The target is a bacterial antibiotic biosynthesis monooxygenase: MITRVVKLTIDSHHVEEFIKTFESKQKDIAKFAGCQKVELLYDVACPNILYTISHWDTEDHLQDYRDSGFFEDTWTTVKKLFAGKPEAWSLKQVEA

The starting binder is an antibody Fv: VH: DVQLQESGPSLVKPSQTLSLTCSVTGDSISKSFWSWIRKFPGNRLEYMGYVRKNGSAFYNPSLKSRISITRDTSKNQYYLDLNSVTTEDTATYYCANEILEYWGQGTLVTVSA VL: DIVLTQSPATLSVTPGNSVSLSCRASQSIKVNLHWYQQKSHESPRLLIKYADELVSGIPSRFRGRGRGTRFRLSINSVETEDFGMYFCQQSYSRILTFGGGTKLEIK

In silico complex, binder last:
Amino acid sequence: MITRVVKLTIDSHHVEEFIKTFESKQKDIAKFAGCQKVELLYDVACPNILYTISHWDTEDHLQDYRDSGFFEDTWTTVKKLFAGKPEAWSLKQVEA
Amino acid sequence: DVQLQESGPSLVKPSQTLSLTCSVTGDSISKSFWSWIRKFPGNRLEYMGYVRKNGSAFYNPSLKSRISITRDTSKNQYYLDLNSVTTEDTATYYCANEILEYWGQGTLVTVSA
Amino acid sequence: DIVLTQSPATLSVTPGNSVSLSCRASQSIKVNLHWYQQKSHESPRLLIKYADELVSGIPSRFRGRGRGTRFRLSINSVETEDFGMYFCQQSYSRILTFGGGTKLEIK
Repeated sequence: MITRVVKLTIDSHHVEEFIKTFESKQKDIAKFAGCQKVELLYDVACPNILYTISHWDTEDHLQDYRDSGFFEDTWTTVKKLFAGKPEAWSLKQVEA
Repeated sequence: DVQLQESGPSLVKPSQTLSLTCSVTGDSISKSFWSWIRKFPGNRLEYMGYVRKNGSAFYNPSLKSRISITRDTSKNQYYLDLNSVTTEDTATYYCANEILEYWGQGTLVTVSA
Repeated sequence: DIVLTQSPATLSVTPGNSVSLSCRASQSIKVNLHWYQQKSHESPRLLIKYADELVSGIPSRFRGRGRGTRFRLSINSVETEDFGMYFCQQSYSRILTFGGGTKLEIK
């Protein structure tokens, strides 16, 4: 199980637009092979900083999603709304 | 409009390597991953594998020791090599995009002595 | 591998009547089931993606439904251009698999 965390710093004037766009895509992301869950969270202290958290059966499943045309089209659309460089981590639970 | 077209020999001898090319127009192959599928006599379809954006590939385990899928982004082409073929590899070979929405026309490859 | 079983193998129908084709998966594949039409000497044509999403340009007489292990493709008022082979395909696994097909033919 891979937990993918992405930190996005969104232009504060476009936070609602980003959330609406992500919510419209969220069910489609969950349809990818090996995707177990997708969540969108915001930083309580800095609500223009958003986190996506997704769970993938394997690294290859995550990589296939990231290599998809769906991801490319989505990323091209949403990156216009960024106010900072995205950061991402692919994590495993310690011990298994 | 994305278009795919298979090319290569229609006849291959047993024990040789079957080599096919898929030429893609209307989109860049560097944006997503791209697949090979084959259809045997009798209408059975088999997914063979795909090449990713980073050039690595995933192969159906039934073919893993014999198959190679590679690409050339400068030509907007990707390739199938299937080693050590037998008559059981006789099939129509298709290339297709990642969601199998756009397919090539298909090319029949016969493996015969 | 996830096995997809299509039934019936052949379905004879008079144009104007409606039909329903079945696809059963050997395990739950959620909604990751797609339907294709293939006519003689043509490449497969995607009709329905993700169980019930009609592909752009496909006539609305095609309808998909299902979830889990049981899926159906319906064709309301079959037209002469609808005759041919129909395949289901799953994308729940990275090893994509196809059903054995249903031949839709004129009665």

The site comprises helical residues K31, D60, H61, Q63, D64, R66, D67, G69, F71 and E72, strand residue Q36, and loop residues A33, G34, C35, D57 and S68. Target residues are unprefixed, while H: and L: mark the antibody's heavy and light chains, each numbered sequentially. All structures and outcomes are predictions, untested by experiment. Each mutant is built on, and compared with, the best design so far, called the incumbent.

The first mutant combines L:V31M in CDR-L1 with L:R94S in CDR-L3. The starting design has no reliable placement on the target, so neither original residue has a known partner. The calculation disfavors the pair. The mutant is also unplaced, leaving no contacts to explain why.

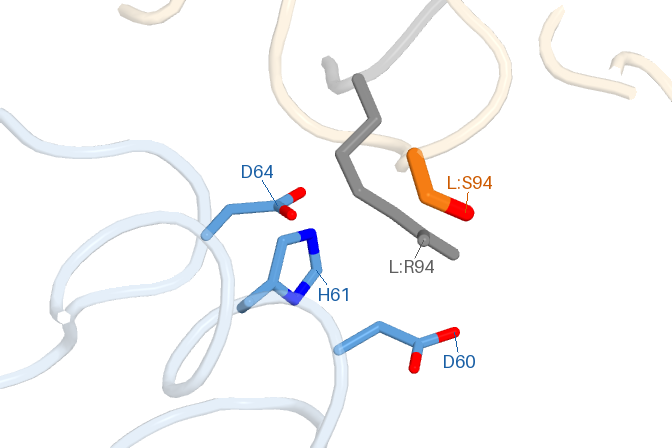
L:R94S beside target D60, H61 and D64, with the old side chain gray, the new one orange and target residues blue. Throughout, dashed lines are the polar contacts of just the one model drawn; the text goes by what most predictions agree on, which may be fewer bonds.

H:K53E reverses a charge in CDR-H2, while L:Y50T removes a ring from CDR-L2, both at positions without established contacts. By the model, this mutant is less likely to bind. No dependable complex emerges, though an added carboxylate may suit this acidic site poorly.

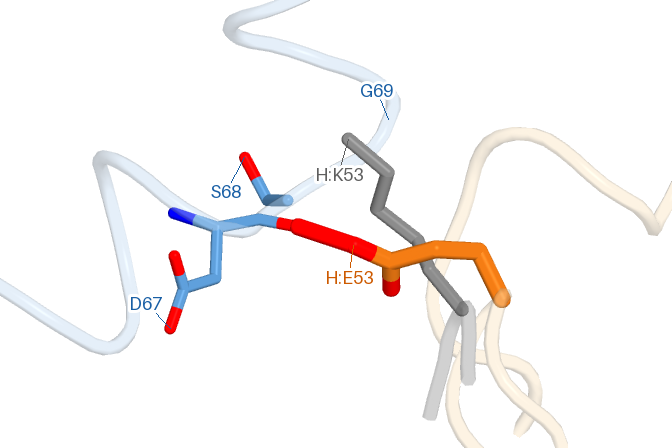
H:K53E near D67, S68 and G69, with the old binder superposed on the new pose.

Next, H:R52E in CDR-H2 accompanies L:N32L in CDR-L1, again replacing residues with unknown partners. The combination is disfavored by the calculation. Its placement remains uncertain, so neither the charge reversal nor the lost amide can be singled out.

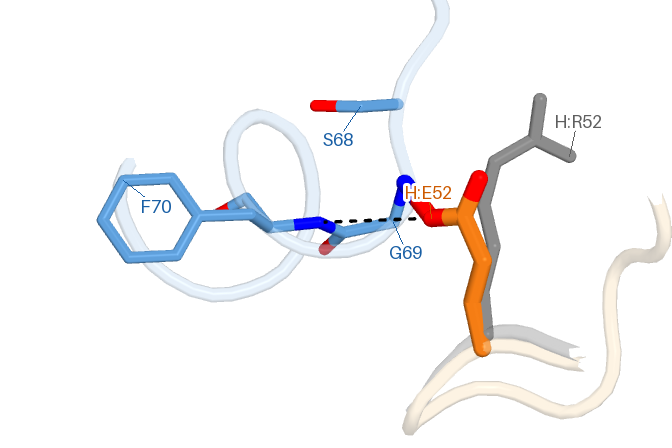
H:R52E near S68, G69 and F70, with the old binder superposed on the new pose.

H:R52I makes the same arginine hydrophobic, and L:Y92F removes a hydroxyl from CDR-L3, still without contacts to go by. The model considers binding less likely and settles on no pose. Both mutants at H:52 give up a positive charge, a possible common cause.

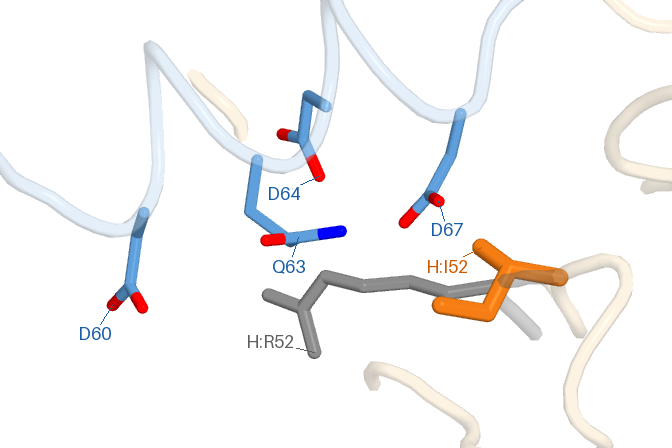
H:R52I beside D60, Q63, D64 and D67.

L:K30R exchanges a CDR-L1 lysine, whose partners are likewise unknown, for arginine. The calculation favors it, and it becomes the incumbent. A credible complex now appears, with L:R30 hydrogen-bonded to the backbone of C35. Since the charge is unchanged, the gain probably comes from the guanidinium group's reach and hydrogen-bonding geometry.

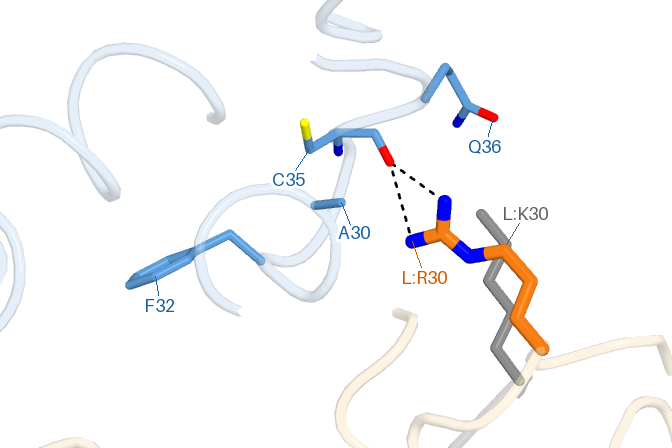
L:K30R beside A30, F32, C35 and Q36.

H:F33P replaces a CDR-H1 ring resting against D64, and L:Y50L replaces one resting against K31. This mutant is more likely to bind, by the model, and both mutations are kept. L:L50 still meets K31, while H:P33 only grazes D67, S68 and G69. H:R52 moves its salt bridge from D64 to D67, and H:K53 gains a hydrogen bond to the R66 backbone. L:N32 trades a bond to the K31 backbone for packing on A33, and L:E53 escapes the like charge of D28. The smaller side chains together seem to let the antibody seat differently.

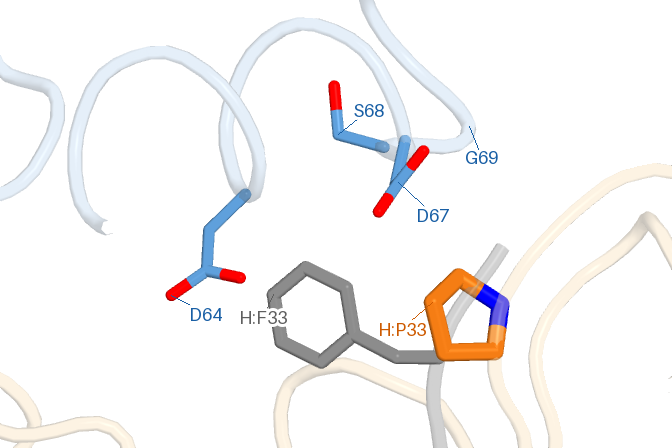
H:F33P with D64, D67, S68 and G69.

H:P33F restores the ring at that lightly touching position, alongside L:Y92Q. The tyrosine being replaced hydrogen-bonds to D57, packs against H61 and also bonds to H61 through backbone. The calculation strongly disfavors the mutant, and the pose is lost. Because H:F33 was compatible with a pose earlier, suspicion falls mainly on the missing tyrosine.

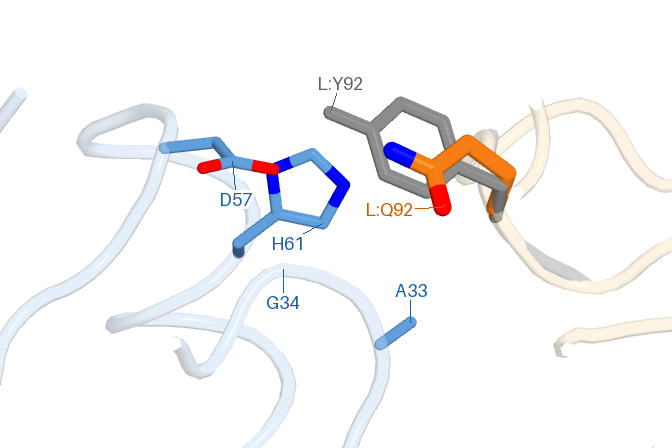
L:Y92Q superposed on the earlier pose, with A33, G34, D57 and H61.

L:Y92Q is then paired with H:E98Q, which neutralizes a CDR-H3 glutamate that lies against S68 and hydrogen-bonds to the G69 backbone. Binding becomes much less likely, by the model. No reliable complex remains. Glutamine may be unable to replace the tyrosine's ring against H61, although a weakened bond to G69 could contribute.

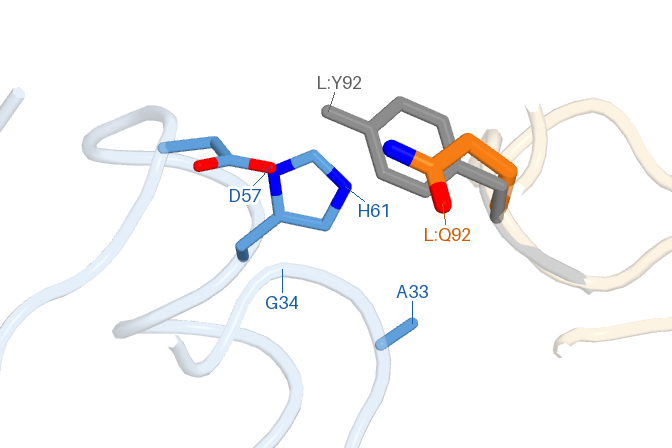
L:Y92Q from this mutant, superposed on the earlier pose near D57 and H61.

L:L50F enlarges the side chain touching K31, while L:Y92K puts lysine in place of the tyrosine that meets D57 and H61. The pair is heavily disfavored by the calculation and has no trustworthy placement. Lysine could in principle pair with D57, but charge alone appears insufficient here.

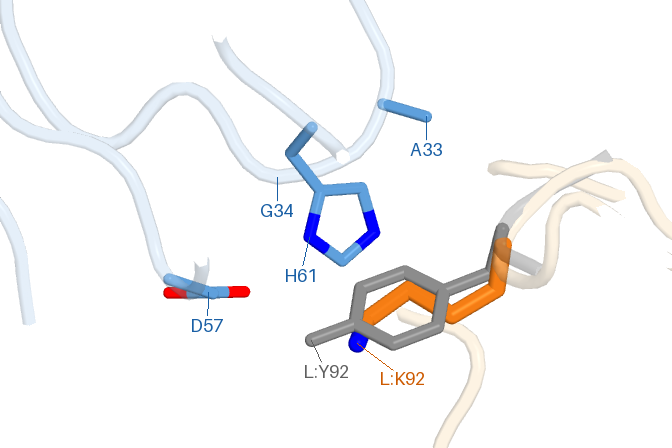
L:Y92K superposed on the earlier pose, with A33, G34, D57 and H61.

H:K53R alters a lysine that bonds to the R66 backbone, lies against D67 and forms a salt bridge with E72. With it comes L:Y92V, at the contact with D57 and H61. The model finds this mutant far less likely to bind and cannot place it. Valine, short and without a hydroxyl, is the likelier cause, since arginine preserves the lysine's charge.

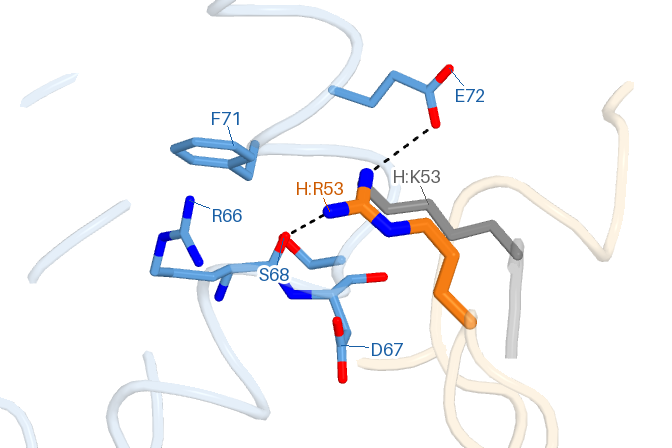
H:K53R with R66, D67, S68, F71 and E72.

H:S32F enlarges a CDR-H1 serine that skims D67 and G69. L:R94D replaces an arginine that packs against D60 and forms salt bridges with D60 and D64. The calculation disfavors them by a wide margin, and the complex loses definition. Aspartate facing these carboxylates should be repelled, and the phenylalanine may add crowding.

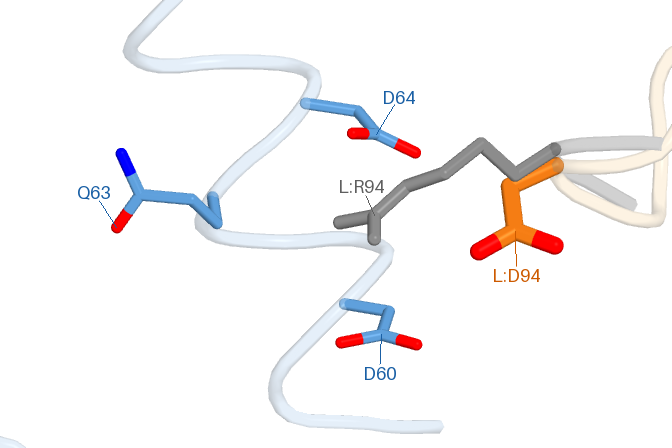
L:R94D superposed on the earlier pose, with D60, Q63 and D64.

L:L50Y returns tyrosine to the K31 contact, and L:Y92H offers a smaller ring to D57 and H61. This mutant is less likely to bind, by the model. A pose survives, with L:Y50 and L:V31 against K31, but L:H92 merely brushes A33 and G34. H:R52 returns from D67 to D64, L:E53 approaches D28 again, and H:K53 and L:N32 lose their respective contacts with the R66 backbone and A33. This largely reverses the earlier reseating despite the retained proline, suggesting that bulk at L:50 influences the fit.

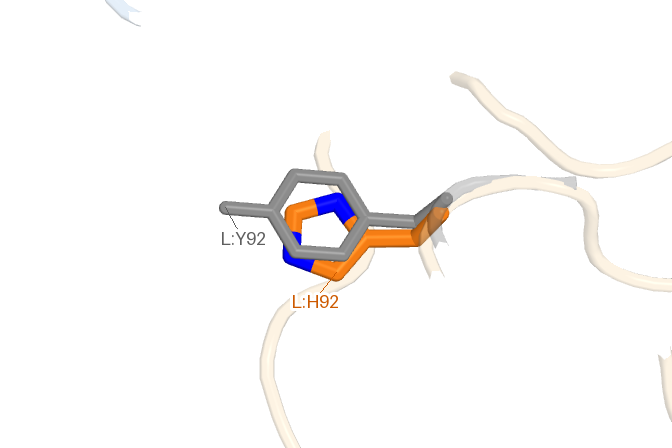
L:Y92H with the old binder superposed on the new pose and no target residue close enough to draw.

H:P33D alone changes the proline that lightly meets D67, S68 and G69. It is strongly disfavored by the calculation, and no convincing pose remains. Even a marginal contact can therefore be sensitive, probably because the new carboxylate sits near D67, and perhaps because the loop loses proline's rigidity.

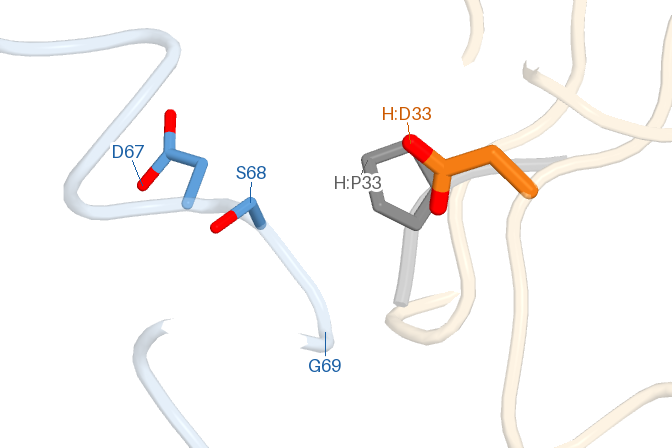
H:P33D with D67, S68 and G69.

H:Y50W removes a CDR-H2 hydroxyl bonded to D64, and L:R30Y removes the arginine bonded to the C35 backbone. The model makes binding far less likely. The antibody is again unplaced, consistent with losing the arginine that first established a pose, though tryptophan's bulk may also matter.

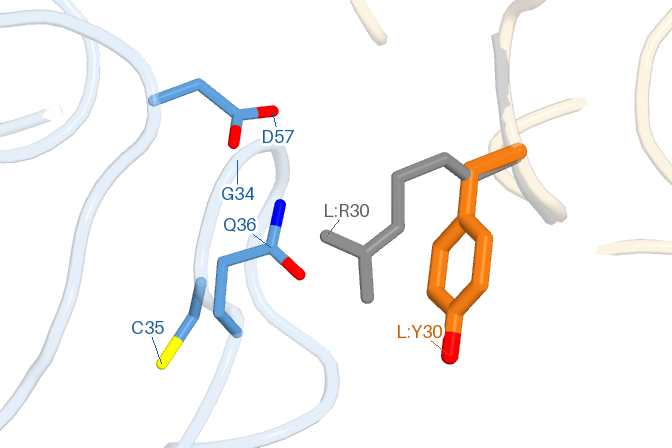
L:R30Y superposed on the earlier pose, with G34, C35, Q36 and D57.

H:K53R returns, changing the lysine that meets R66, D67 and E72, now with H:I99S at a CDR-H3 position lacking steady target contact. The calculation favors this mutant, which becomes the incumbent. H:R53 retains the lysine's interactions and adds a bond to the D67 backbone and packing against E72. H:P33 settles against S68, H:Y50 loses its bond to D64, and H:S99 has no lasting contact. Arginine's additional hydrogen-bond donors plausibly explain the gain, though serine could act indirectly. The result also points to L:Y92V as the liability in the earlier pairing.

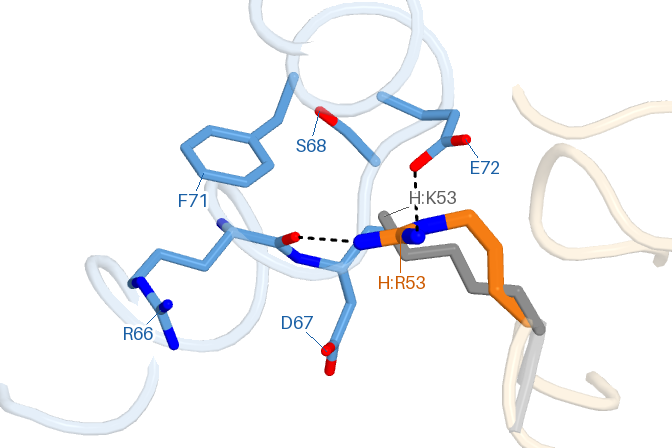
H:K53R from this mutant, with R66, D67, S68, F71 and E72.

H:Y50K and L:S91K, the latter in CDR-L3, put lysines at positions that only graze D64 and A33, respectively. By the model, binding is more likely, and both are carried forward. The contacts remain faint and do not explain the gain, although added positive charge may complement the acidic surface at a distance.

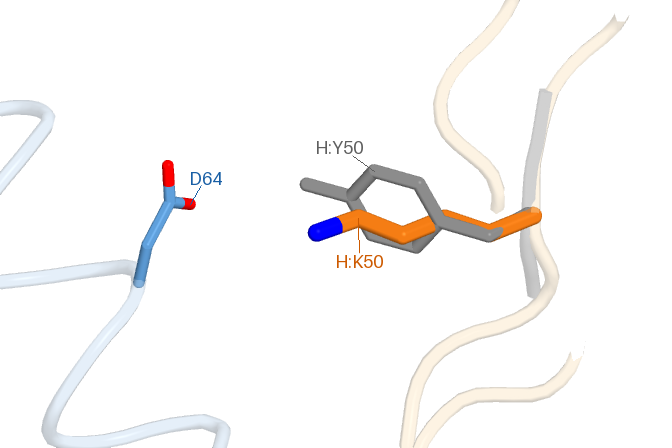
H:Y50K with D64.

H:R52K changes the arginine paired with D67, while L:R94N changes the one that packs and forms salt bridges with D60 and D64. The calculation disfavors the combination. H:K52 preserves its salt bridge, whereas L:N94 scarcely reaches either aspartate, so the shorter, neutral asparagine is the probable cause.

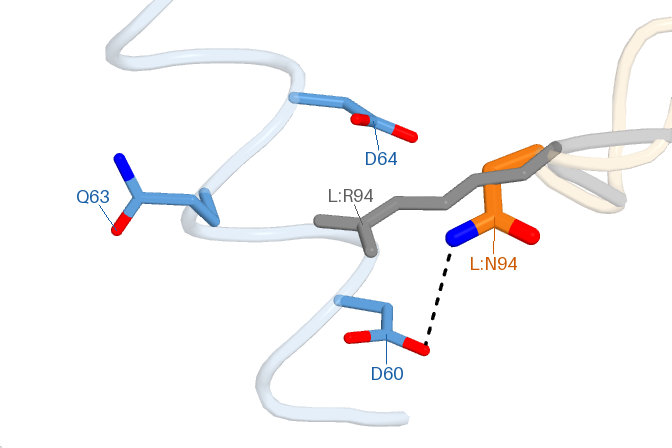
L:R94N with D60, Q63 and D64.

L:K91G strips away a side chain that just brushes A33, and L:I95L alters a CDR-L3 residue with no persistent target contact. The mutant is favored by the calculation and becomes the incumbent. Neither position gains a contact, and L:R94 loses its packing against D64, so the contacts offer no explanation. The lysine at L:91 appears dispensable.

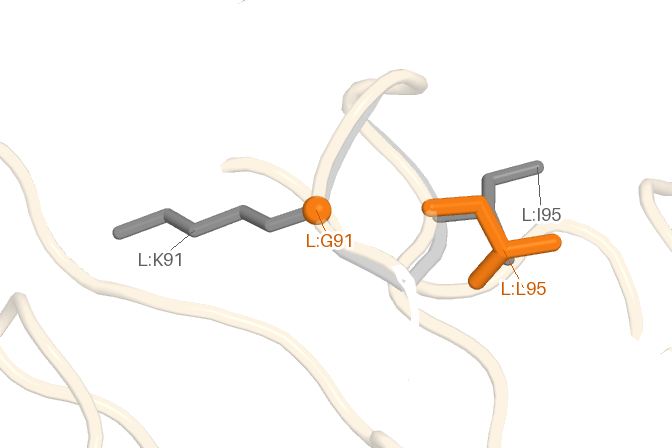
L:K91G and L:I95L, with no target residue close enough to draw.

This mutant is the best overall, with a confidently modelled interface, and is predicted to be far more likely to bind than the start. It carries H:F33P, H:Y50K, H:K53R, H:I99S, L:K30R, L:Y50L, L:S91G and L:I95L.

Its sequence is: VH: DVQLQESGPSLVKPSQTLSLTCSVTGDSISKSPWSWIRKFPGNRLEYMGKVRRNGSAFYNPSLKSRISITRDTSKNQYYLDLNSVTTEDTATYYCANESLEYWGQGTLVTVSA VL: DIVLTQSPATLSVTPGNSVSLSCRASQSIRVNLHWYQQKSHESPRLLIKLADELVSGIPSRFRGRGRGTRFRLSINSVETEDFGMYFCQQGYSRLLTFGGGTKLEIK

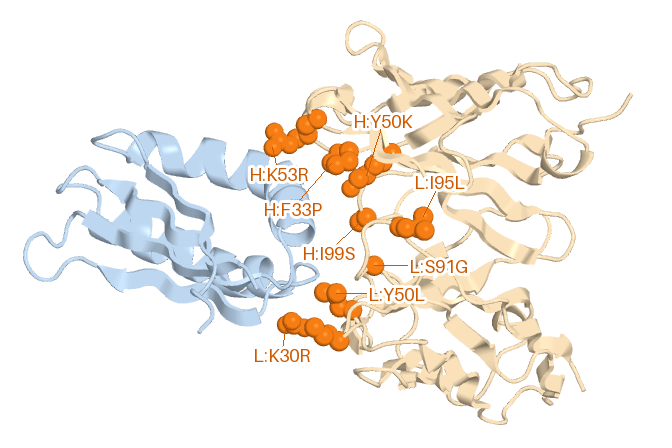
The final complex, with the target pale blue, the binder pale orange and side chains that differ from the start as orange spheres.

Against this target, the predictions favor long, positively charged side chains that can reach both carboxylates and backbone. L:R30 engages D57 and the C35 backbone, L:R94 bridges to D60 and D64, H:R52 pairs with D67, and H:R53 joins E72 to the backbone of R66, D67 and S68. They also favor tyrosine at L:92, with its hydroxyl for D57 and its ring for H61; every mutant replacing it is disfavored, although each carries another mutation. Compact proline at H:33 against S68 and leucine at L:50 against K31 are favored as a pair, and L:N32 packs on A33. Acidic side chains have a place at L:E53, opposite K31, and at H:E98, against S68 and the G69 backbone. The calculations argue against carboxylates facing D60, D64 or D67, against giving up the arginine at L:30 or L:94 and, more tentatively, against aromatic bulk at L:50.